# Side-chain replacements in a minibinder against a bacterial FMN reductase

The target is a bacterial NAD(P)H-dependent FMN reductase. Its binding site has two main parts: a helix-and-loop patch that mixes charged and nonpolar residues, and a C-terminal stretch where hydrophobic side chains lie among aspartates.

Target sequence: MTDRLTLAVVTAGLSEDSTTTRLGEAIAQAASTTVENAGQHVDIQVIQLRDLAHGLTDMMITHVASRAVQDAIDTVLTADGLIAASPTYKASYSGLFKQFFDVIDESALENLPTVVAATGGSPRHSLVLDTAMRPLLSYLKALVLPLGIYAASEDWGHNDLQRRIDRVGASLGTMLLAGSQGSAGSTDGASHGDAARPGLRREVKDDFSDVPDFASLLASVGS

Starting 92-residue binder: SSEAERLIEKFDRAVRAGASNERLMDIFSEVMDYLRDHINQSLHRPVRAFLQLLKQLARKSGRFLAAFQKRGRESDPPTLRFVRYVVRLARQ

Structure prediction before any mutation:
């Protein structure tokens, strides 16, 4: 077993002791156990969205991804599985959670095995998984597992939460294993030696004299 | 002024000097490479002005638009995304 599977944990937890991040990591560990018991290796990569908040806003306003934001996007797009974890705010995912997925291209998560996970203070918000998180990830074409995990404050320290984590993690791990068995050989991407240059190209010069220059446009953009 | 503004001004000077579209795309790539390493709140105004400049050039010239789209297709995904956005604005 020389190839590593990768499992991305995207967490919108805001603190160093975030229960949201703990939940995402627990699910990832459970999935890793299933994969490693089958003789494969899993590399777990945690993406702390709190560290990307400014860069995500920069990208939304300028359409330029910083290196850190782009690396996070690439980690998710190249992963073999995704755990998407958010605290519950206002009966929904957090704004920071949504912000990350807003910069992901439509269909970019196609067929990616995905678990949705949420935390909150009250058990009554458990429907956030099905009313908000699943619709968002399914819109991006992710293969969202039927079972997600909601952890209320009172669930921590109880065996029932751990059993749910183990079940969901095992399901995700099984999906990771199924995907690795279906891997096909890579297509040879080398192009032929013929660099076709357009033959005769007329030199036509554009007249941009009536286009405002950068200095004028900069002055007109509000501060 | 910032280094981002200096690079965008380099692009603008090349436009005013009648540089080829290929040269303009090379400078565009320089700007994008810099921005990915340095984007922050202080650059929001310069980058928005740069977007407007590119939009207007693309509206004015089908040849510029074609070169811009080609450069986007040859570039990494984040640059392609930026190019697609500008093209969409130019076509509104």
């Amino acid at each position: 077993m020389t190839d590593r599977l990768t499992l991305a944990v995207v967490t919108a937890g805001l603190s160093e002791d975030s229960t949201t991040t703990r939940l995402g990591e627990a699910i990832a560990q459970a999935a890793s156990t299933t994969v490693e018991n089958a003789g494969q290796h899993v590399d777990i990569q945690v993406i702390q969205l709190r560290d990307l908040a400014h860069g995500l806003t920069d990208m939304m306003i300028t359409h330029v991804a910083s290196r850190a934001v782009q690396d996070a996007i690439d980690t998710v797009l190249t992963a073999d599985g995704l755990i998407a974890a958010s605290p519950t705010y206002k009966a929904s995912y957090s704004g920071l959670f949504k912000q990350f997925f807003d910069v992901i291209d439509e269909s970019a998560l196609e067929n990616l095995p995905t678990v949705v996970a949420a935390t909150g203070g009250s058990p009554r918000h458990s429907l956030v998984l099905d009313t908000a998180m699943r619709p968002l990830l399914s819109y991006l074409k992710a293969l969202v597992l039927p079972l997600g995990i909601y952890a209320a404050s009172e669930d921590w320290g109880h065996n029932d939460l751990q059993r749910r984590i183990d079940r969901v993690g095992a399901s995700l791990g099984t999906m990771l294993l199924a995907g690795s068995q279906g891997s096909a050989g890579s297509t040879d991407g080398a192009s032929h030696g013929d660099a076709a240059r357009p033959g005769l190209r007329r030199e036509v010069k554009d007249d941009f004299s009536d286009v405002p220059d950068f200095a004028s446009l900069l002055a007109s953009v509000g501060s | 002024s910032s280094e981002a503004e200096r690079l965008i001004e380099k692009f603008d000077r090349a436009v005013r000097a009648g540089a080829s579209n290929e040269r303009l795309m090379d400078i565009f790539s320089e700007v994008m490479d810099y921005l990915r390493d340095h984007i922050n709140q202080s650059l929001h105004r310069p980058v928005r002005a740069f977007l407007q400049l590119l939009k207007q050039l693309a509206r004015k010239s089908g040849r510029f638009l074609a070169a811009f789209q080609k450069r986007g297709r040859e570039s990494d995904p984040p640059t392609l995304r930026f190019v697609r956005y500008v093209v969409r604005l130019a076509r509104q």

Each mutant carries one replacement in the binder and is compared with the best design so far. All structures, and all gains, losses and neutral effects, are computed rather than measured.

(1) D37I replaces Asp37 in binder helix 2, which forms a salt bridge with target Arg67. Grafting it onto the starting design is predicted to loosen the grip on the target. Ile37 finds no steady partner, the binder shifts, and its Leu35 and Arg36 lose their contacts with target Val64 and Arg67, respectively. The likely cost is the missing charge pair, which a nonpolar side chain cannot supply.

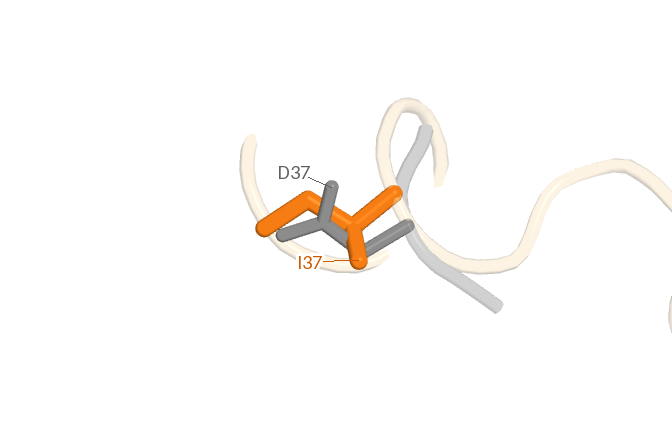
Close-up of D37I, with the old side chain gray and the new one orange; target residues, where drawn, are blue. These views use one predicted model apiece and draw its polar contacts as dashes; only those that persist from model to model count as bonds in the text.

(2) Q56L alters Gln56 in binder helix 3, which rests against target Pro212. The replacement is computed to be unfavorable for binding. Leu56 reaches target Val211 as well as Pro212, but the binder moves and loses the same helix 2 contacts. The added nonpolar packing apparently does not repay that disturbance.

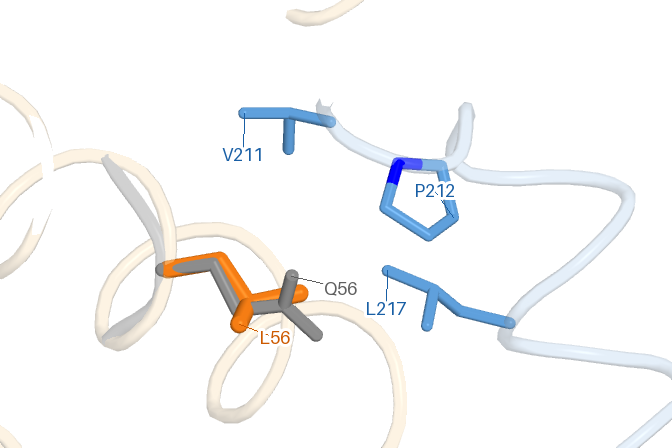
Q56L with target Val211, Pro212 and Leu217.

(3) R45P changes Arg45 in binder helix 3, which lies against target Leu218 and Val221 and hydrogen-bonds to the Leu218 backbone. The prediction is weaker binding than for the best design so far. Pro45 only grazes both residues, and a shift again removes the helix 2 contacts. Proline cannot donate the hydrogen bond and may also distort the helix.

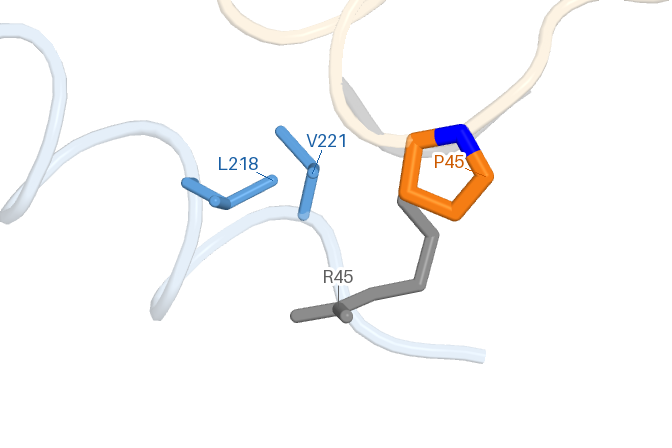
R45P with target Leu218 and Val221.

(4) H44N replaces His44 in binder helix 3, which hydrogen-bonds to target Asp58 and fits against Ile61 and Thr62. With H44N, the binder is expected to hold the target less firmly. Asn44 makes no lasting contact, and the repositioned binder trades the same helix 2 contacts for others, including a salt bridge from its Arg73 to target Asp74. Asparagine is probably too small to reproduce the ring's combination of packing and hydrogen bonding.

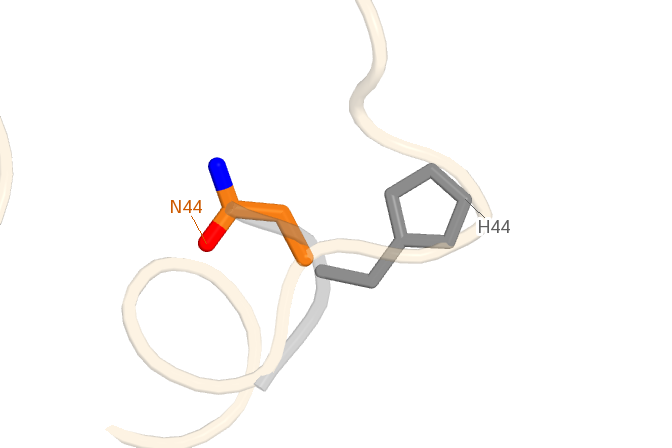
Close-up of H44N.

(5) Q41A trims Gln41 in binder helix 3, which only brushes target Asp58. Adding this replacement improves the predicted grip, and it is carried forward. Ala41 remains just as marginal to the interface, while binder Arg48 loses touch with target Val221. The contacts do not explain the gain, although alanine's preference for helices may contribute.

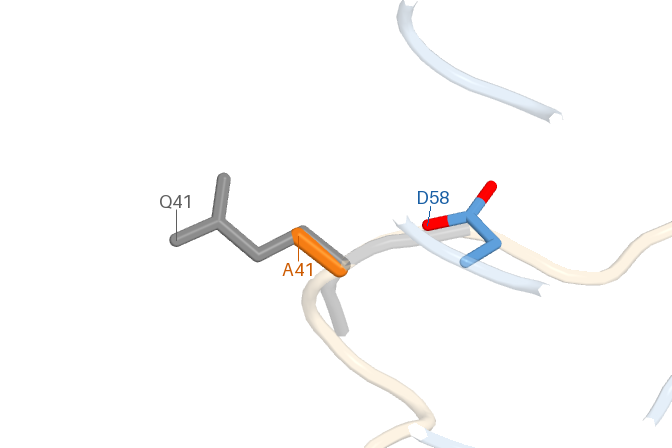
Q41A with target Asp58.

(6) D37G removes the side chain of binder Asp37, still paired with target Arg67 in the Q41A design. It is predicted to be unfavorable for binding. Gly37 hardly reaches Arg67, and binder Arg36 stops packing against that residue. Since both isoleucine and glycine fare worse than aspartate, the lost negative charge is a plausible common cause.

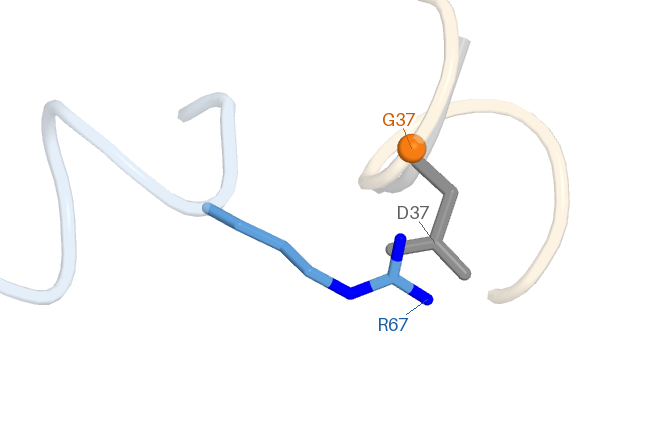
D37G with target Arg67.

(7) F50H changes Phe50 in binder helix 3, which makes only glancing contact with target Phe214. Predicted binding is much weaker than for the best design so far. No reliable bound arrangement emerges, so new contacts cannot be assigned. The phenylalanine may mainly support the binder's own core, where a polar histidine would fit poorly.

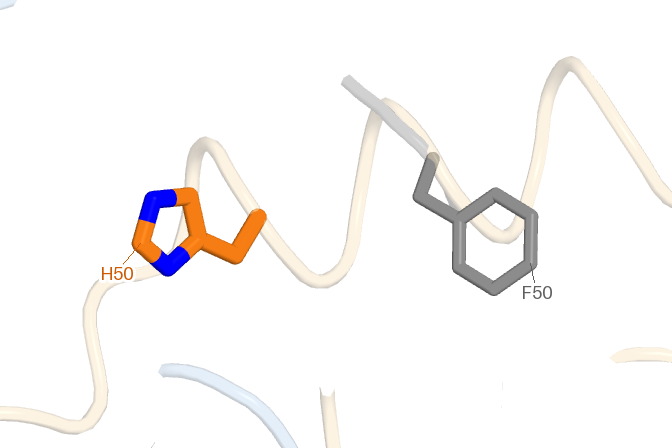
Close-up of F50H.

(8) H44E puts an acidic residue in place of binder His44, the partner of target Asp58, Ile61 and Thr62. With H44E, the binder is modelled to hold the target far less firmly. The complex cannot be placed with confidence. Glutamate, like asparagine, lacks the ring, and repulsion from Asp58 could explain its larger penalty.

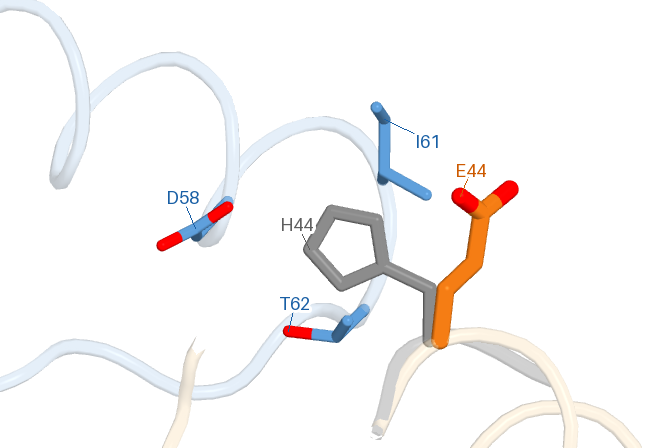
H44E with target Asp58, Ile61 and Thr62.

(9) F64R replaces Phe64 in binder helix 4, which sits against target Phe208. Grafting it onto the best design so far greatly loosens the predicted grip. The mutant yields no dependable model of the complex. A charged side chain is probably hard to accommodate in the largely nonpolar cluster around Phe208, which includes binder Val15 and Leu57.

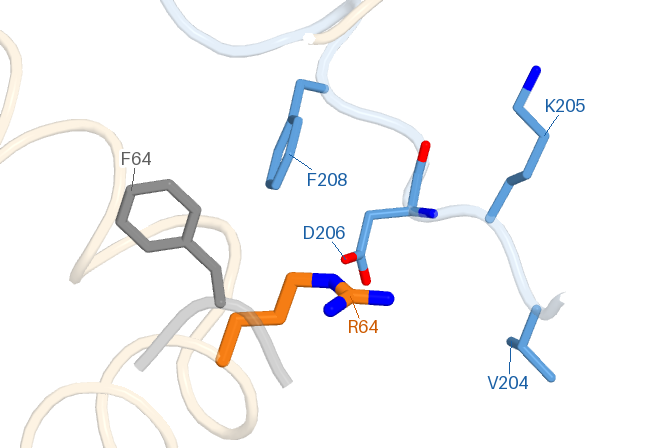
F64R with target Val204, Lys205, Asp206 and Phe208.

(10) I39Y enlarges Ile39, a binder loop residue nestled among target Asp58, Thr62, Val64 and Ser66. The replacement is computed to be strongly unfavorable for binding. Tyr39 has no stable partner, and the displaced binder loses its Leu35 and Arg36 contacts, although its Glu5 now meets target Phe214. The aromatic ring seems too bulky for the space that isoleucine fills.

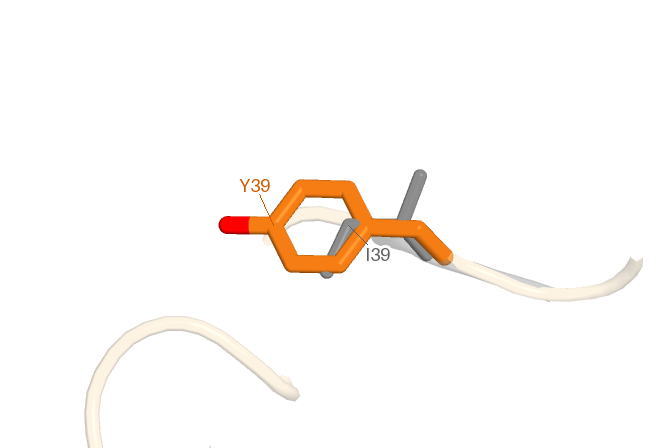
Close-up of I39Y.

(11) R36Q neutralizes Arg36 in binder helix 2, which lies against the likewise positive target Arg67. The prediction is improved binding, and Q41A+R36Q becomes the best design so far. Gln36 keeps the packing and hydrogen-bonds to Arg67, including backbone to backbone, while binder Glu5 gains contact with target Phe214. Relief of charge repulsion is the likely benefit, perhaps helped by the hydrogen bonds.

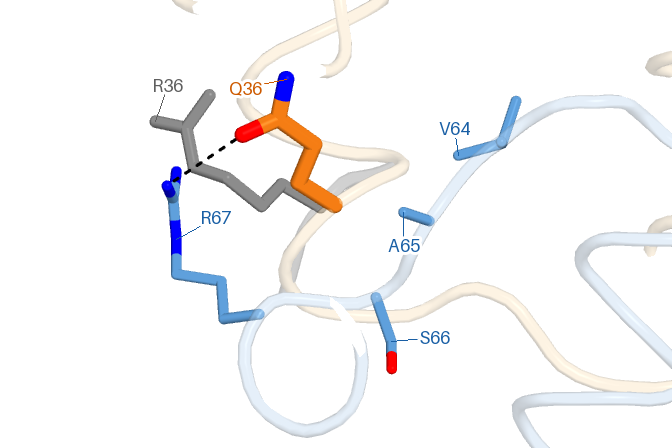
R36Q with target Val64, Ala65, Ser66 and Arg67.

(12) L53P changes Leu53, which contacts target Leu217 from the middle of binder helix 3. With L53P, the binder is expected to hold the target much less firmly. Its position on the target becomes uncertain. Proline probably breaks a helix that carries much of the interface, besides removing a leucine-to-leucine contact.

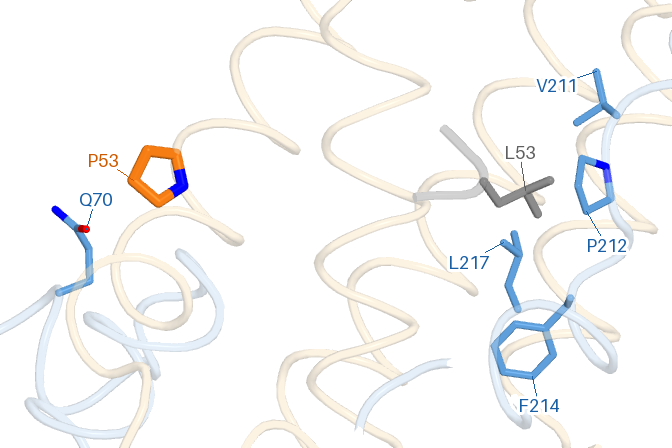
L53P with target Gln70, Val211, Pro212, Phe214 and Leu217.

(13) D12K reverses the charge of Asp12 in binder helix 1, which lies against target Asp213 and Phe214 and hydrogen-bonds to the latter's backbone. Introducing it leaves the predicted grip about the same, and it is not retained. The binder shifts so that Lys12 meets target Leu218. Binder Glu5, Ile8 and Glu9 leave target Phe214, and binder Val15 moves onto it. Removing the repulsion from Asp213 and forming new contacts may roughly offset the losses.

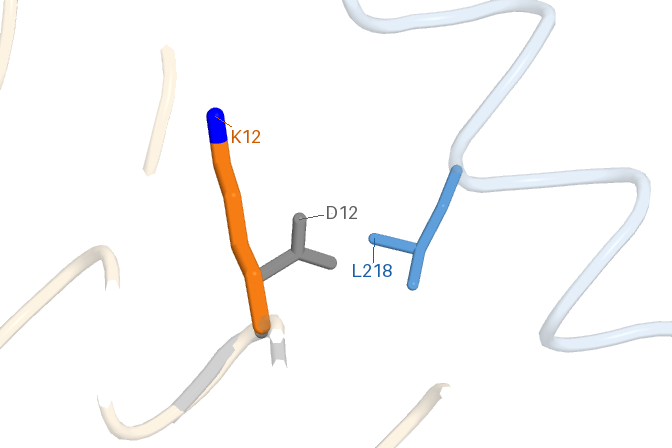
D12K with target Leu218.

(14) P78A replaces Pro78 in binder helix 5, which touches target Gln70. It is predicted to be favorable for binding and is carried forward. Ala78 keeps that contact, binder Tyr85 gains a hydrogen bond to target His63, and binder Gln36 now hydrogen-bonds to target Arg67 only through the backbone. Removing the proline may let helix 5 settle better against the target.

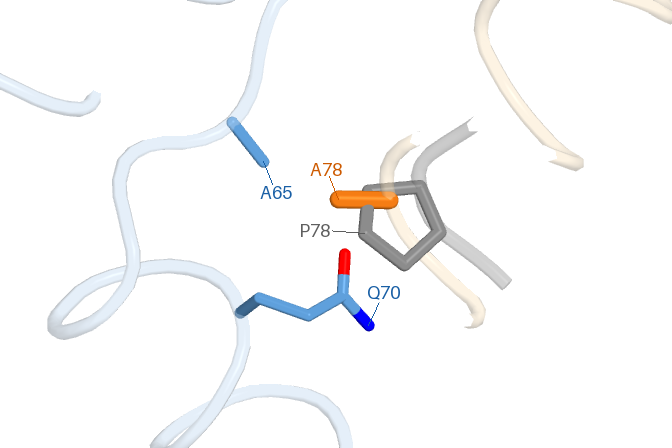
P78A with target Ala65 and Gln70.

(15) L57V shortens Leu57 in binder helix 3, which contacts target Phe208 and Val211. Predicted binding is essentially unchanged from the best design so far, which keeps leucine. Val57 touches only Phe208. Binder Gln56 picks up target Val211 and binder Arg48 regains target Val221, while binder Phe64 parts from Phe208. These adjustments appear to balance, suggesting that the F64R penalty involves more than one lost contact.

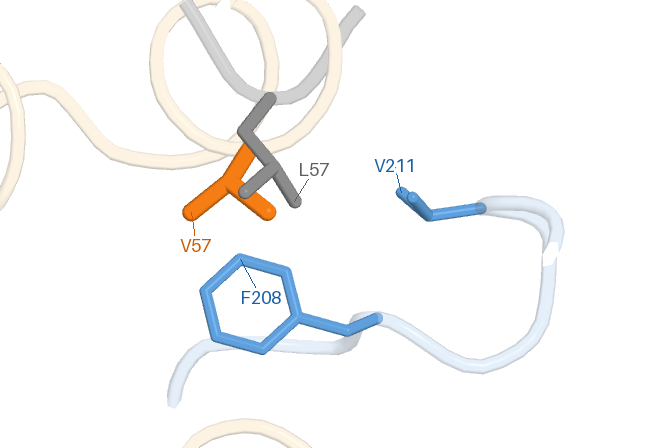
L57V with target Phe208 and Val211.

The best design overall is R36Q+Q41A+P78A. It is predicted to bind far better than the starting design, and its interface is modelled with confidence.

Final sequence: SSEAERLIEKFDRAVRAGASNERLMDIFSEVMDYLQDHINASLHRPVRAFLQLLKQLARKSGRFLAAFQKRGRESDPATLRFVRYVVRLARQ

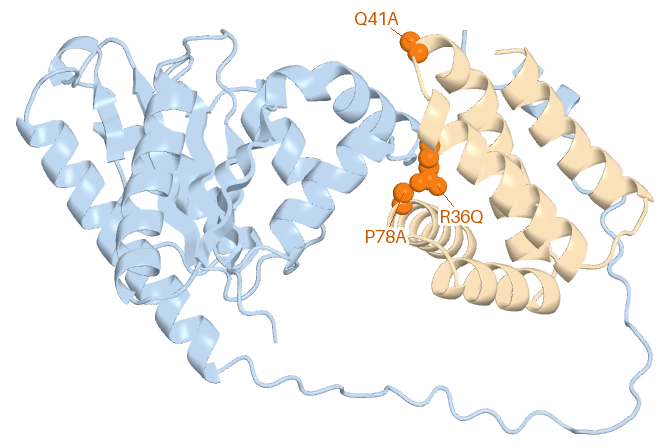
The final complex, with the target pale blue, the binder pale orange and the side chains from R36Q+Q41A+P78A as orange spheres.

At the target's helix-and-loop patch, the predictions favor matched charge and size. Target Arg67 is best met by an acidic residue at binder position 37 and a neutral polar one at 36. Binder Ile39 supplies compact nonpolar packing, and binder His44 supplies a ring that also hydrogen-bonds to target Asp58. Alanine is favored at binder positions 41 and 78, possibly for the sake of the helices.

Along the target's C-terminal stretch, the predictions favor a hydrophobic binder face, with Leu53 against target Leu217, leucine or valine at 57 against target Phe208, and phenylalanine at 50 and 64. Binder position 12 tolerates either aspartate or lysine, whereas glutamine is preferred to leucine at 56. The predictions argue against proline at binder positions 45 and 53, a bulky ring at 39, an acid at 44, and polar or charged replacements for Phe50 and Phe64.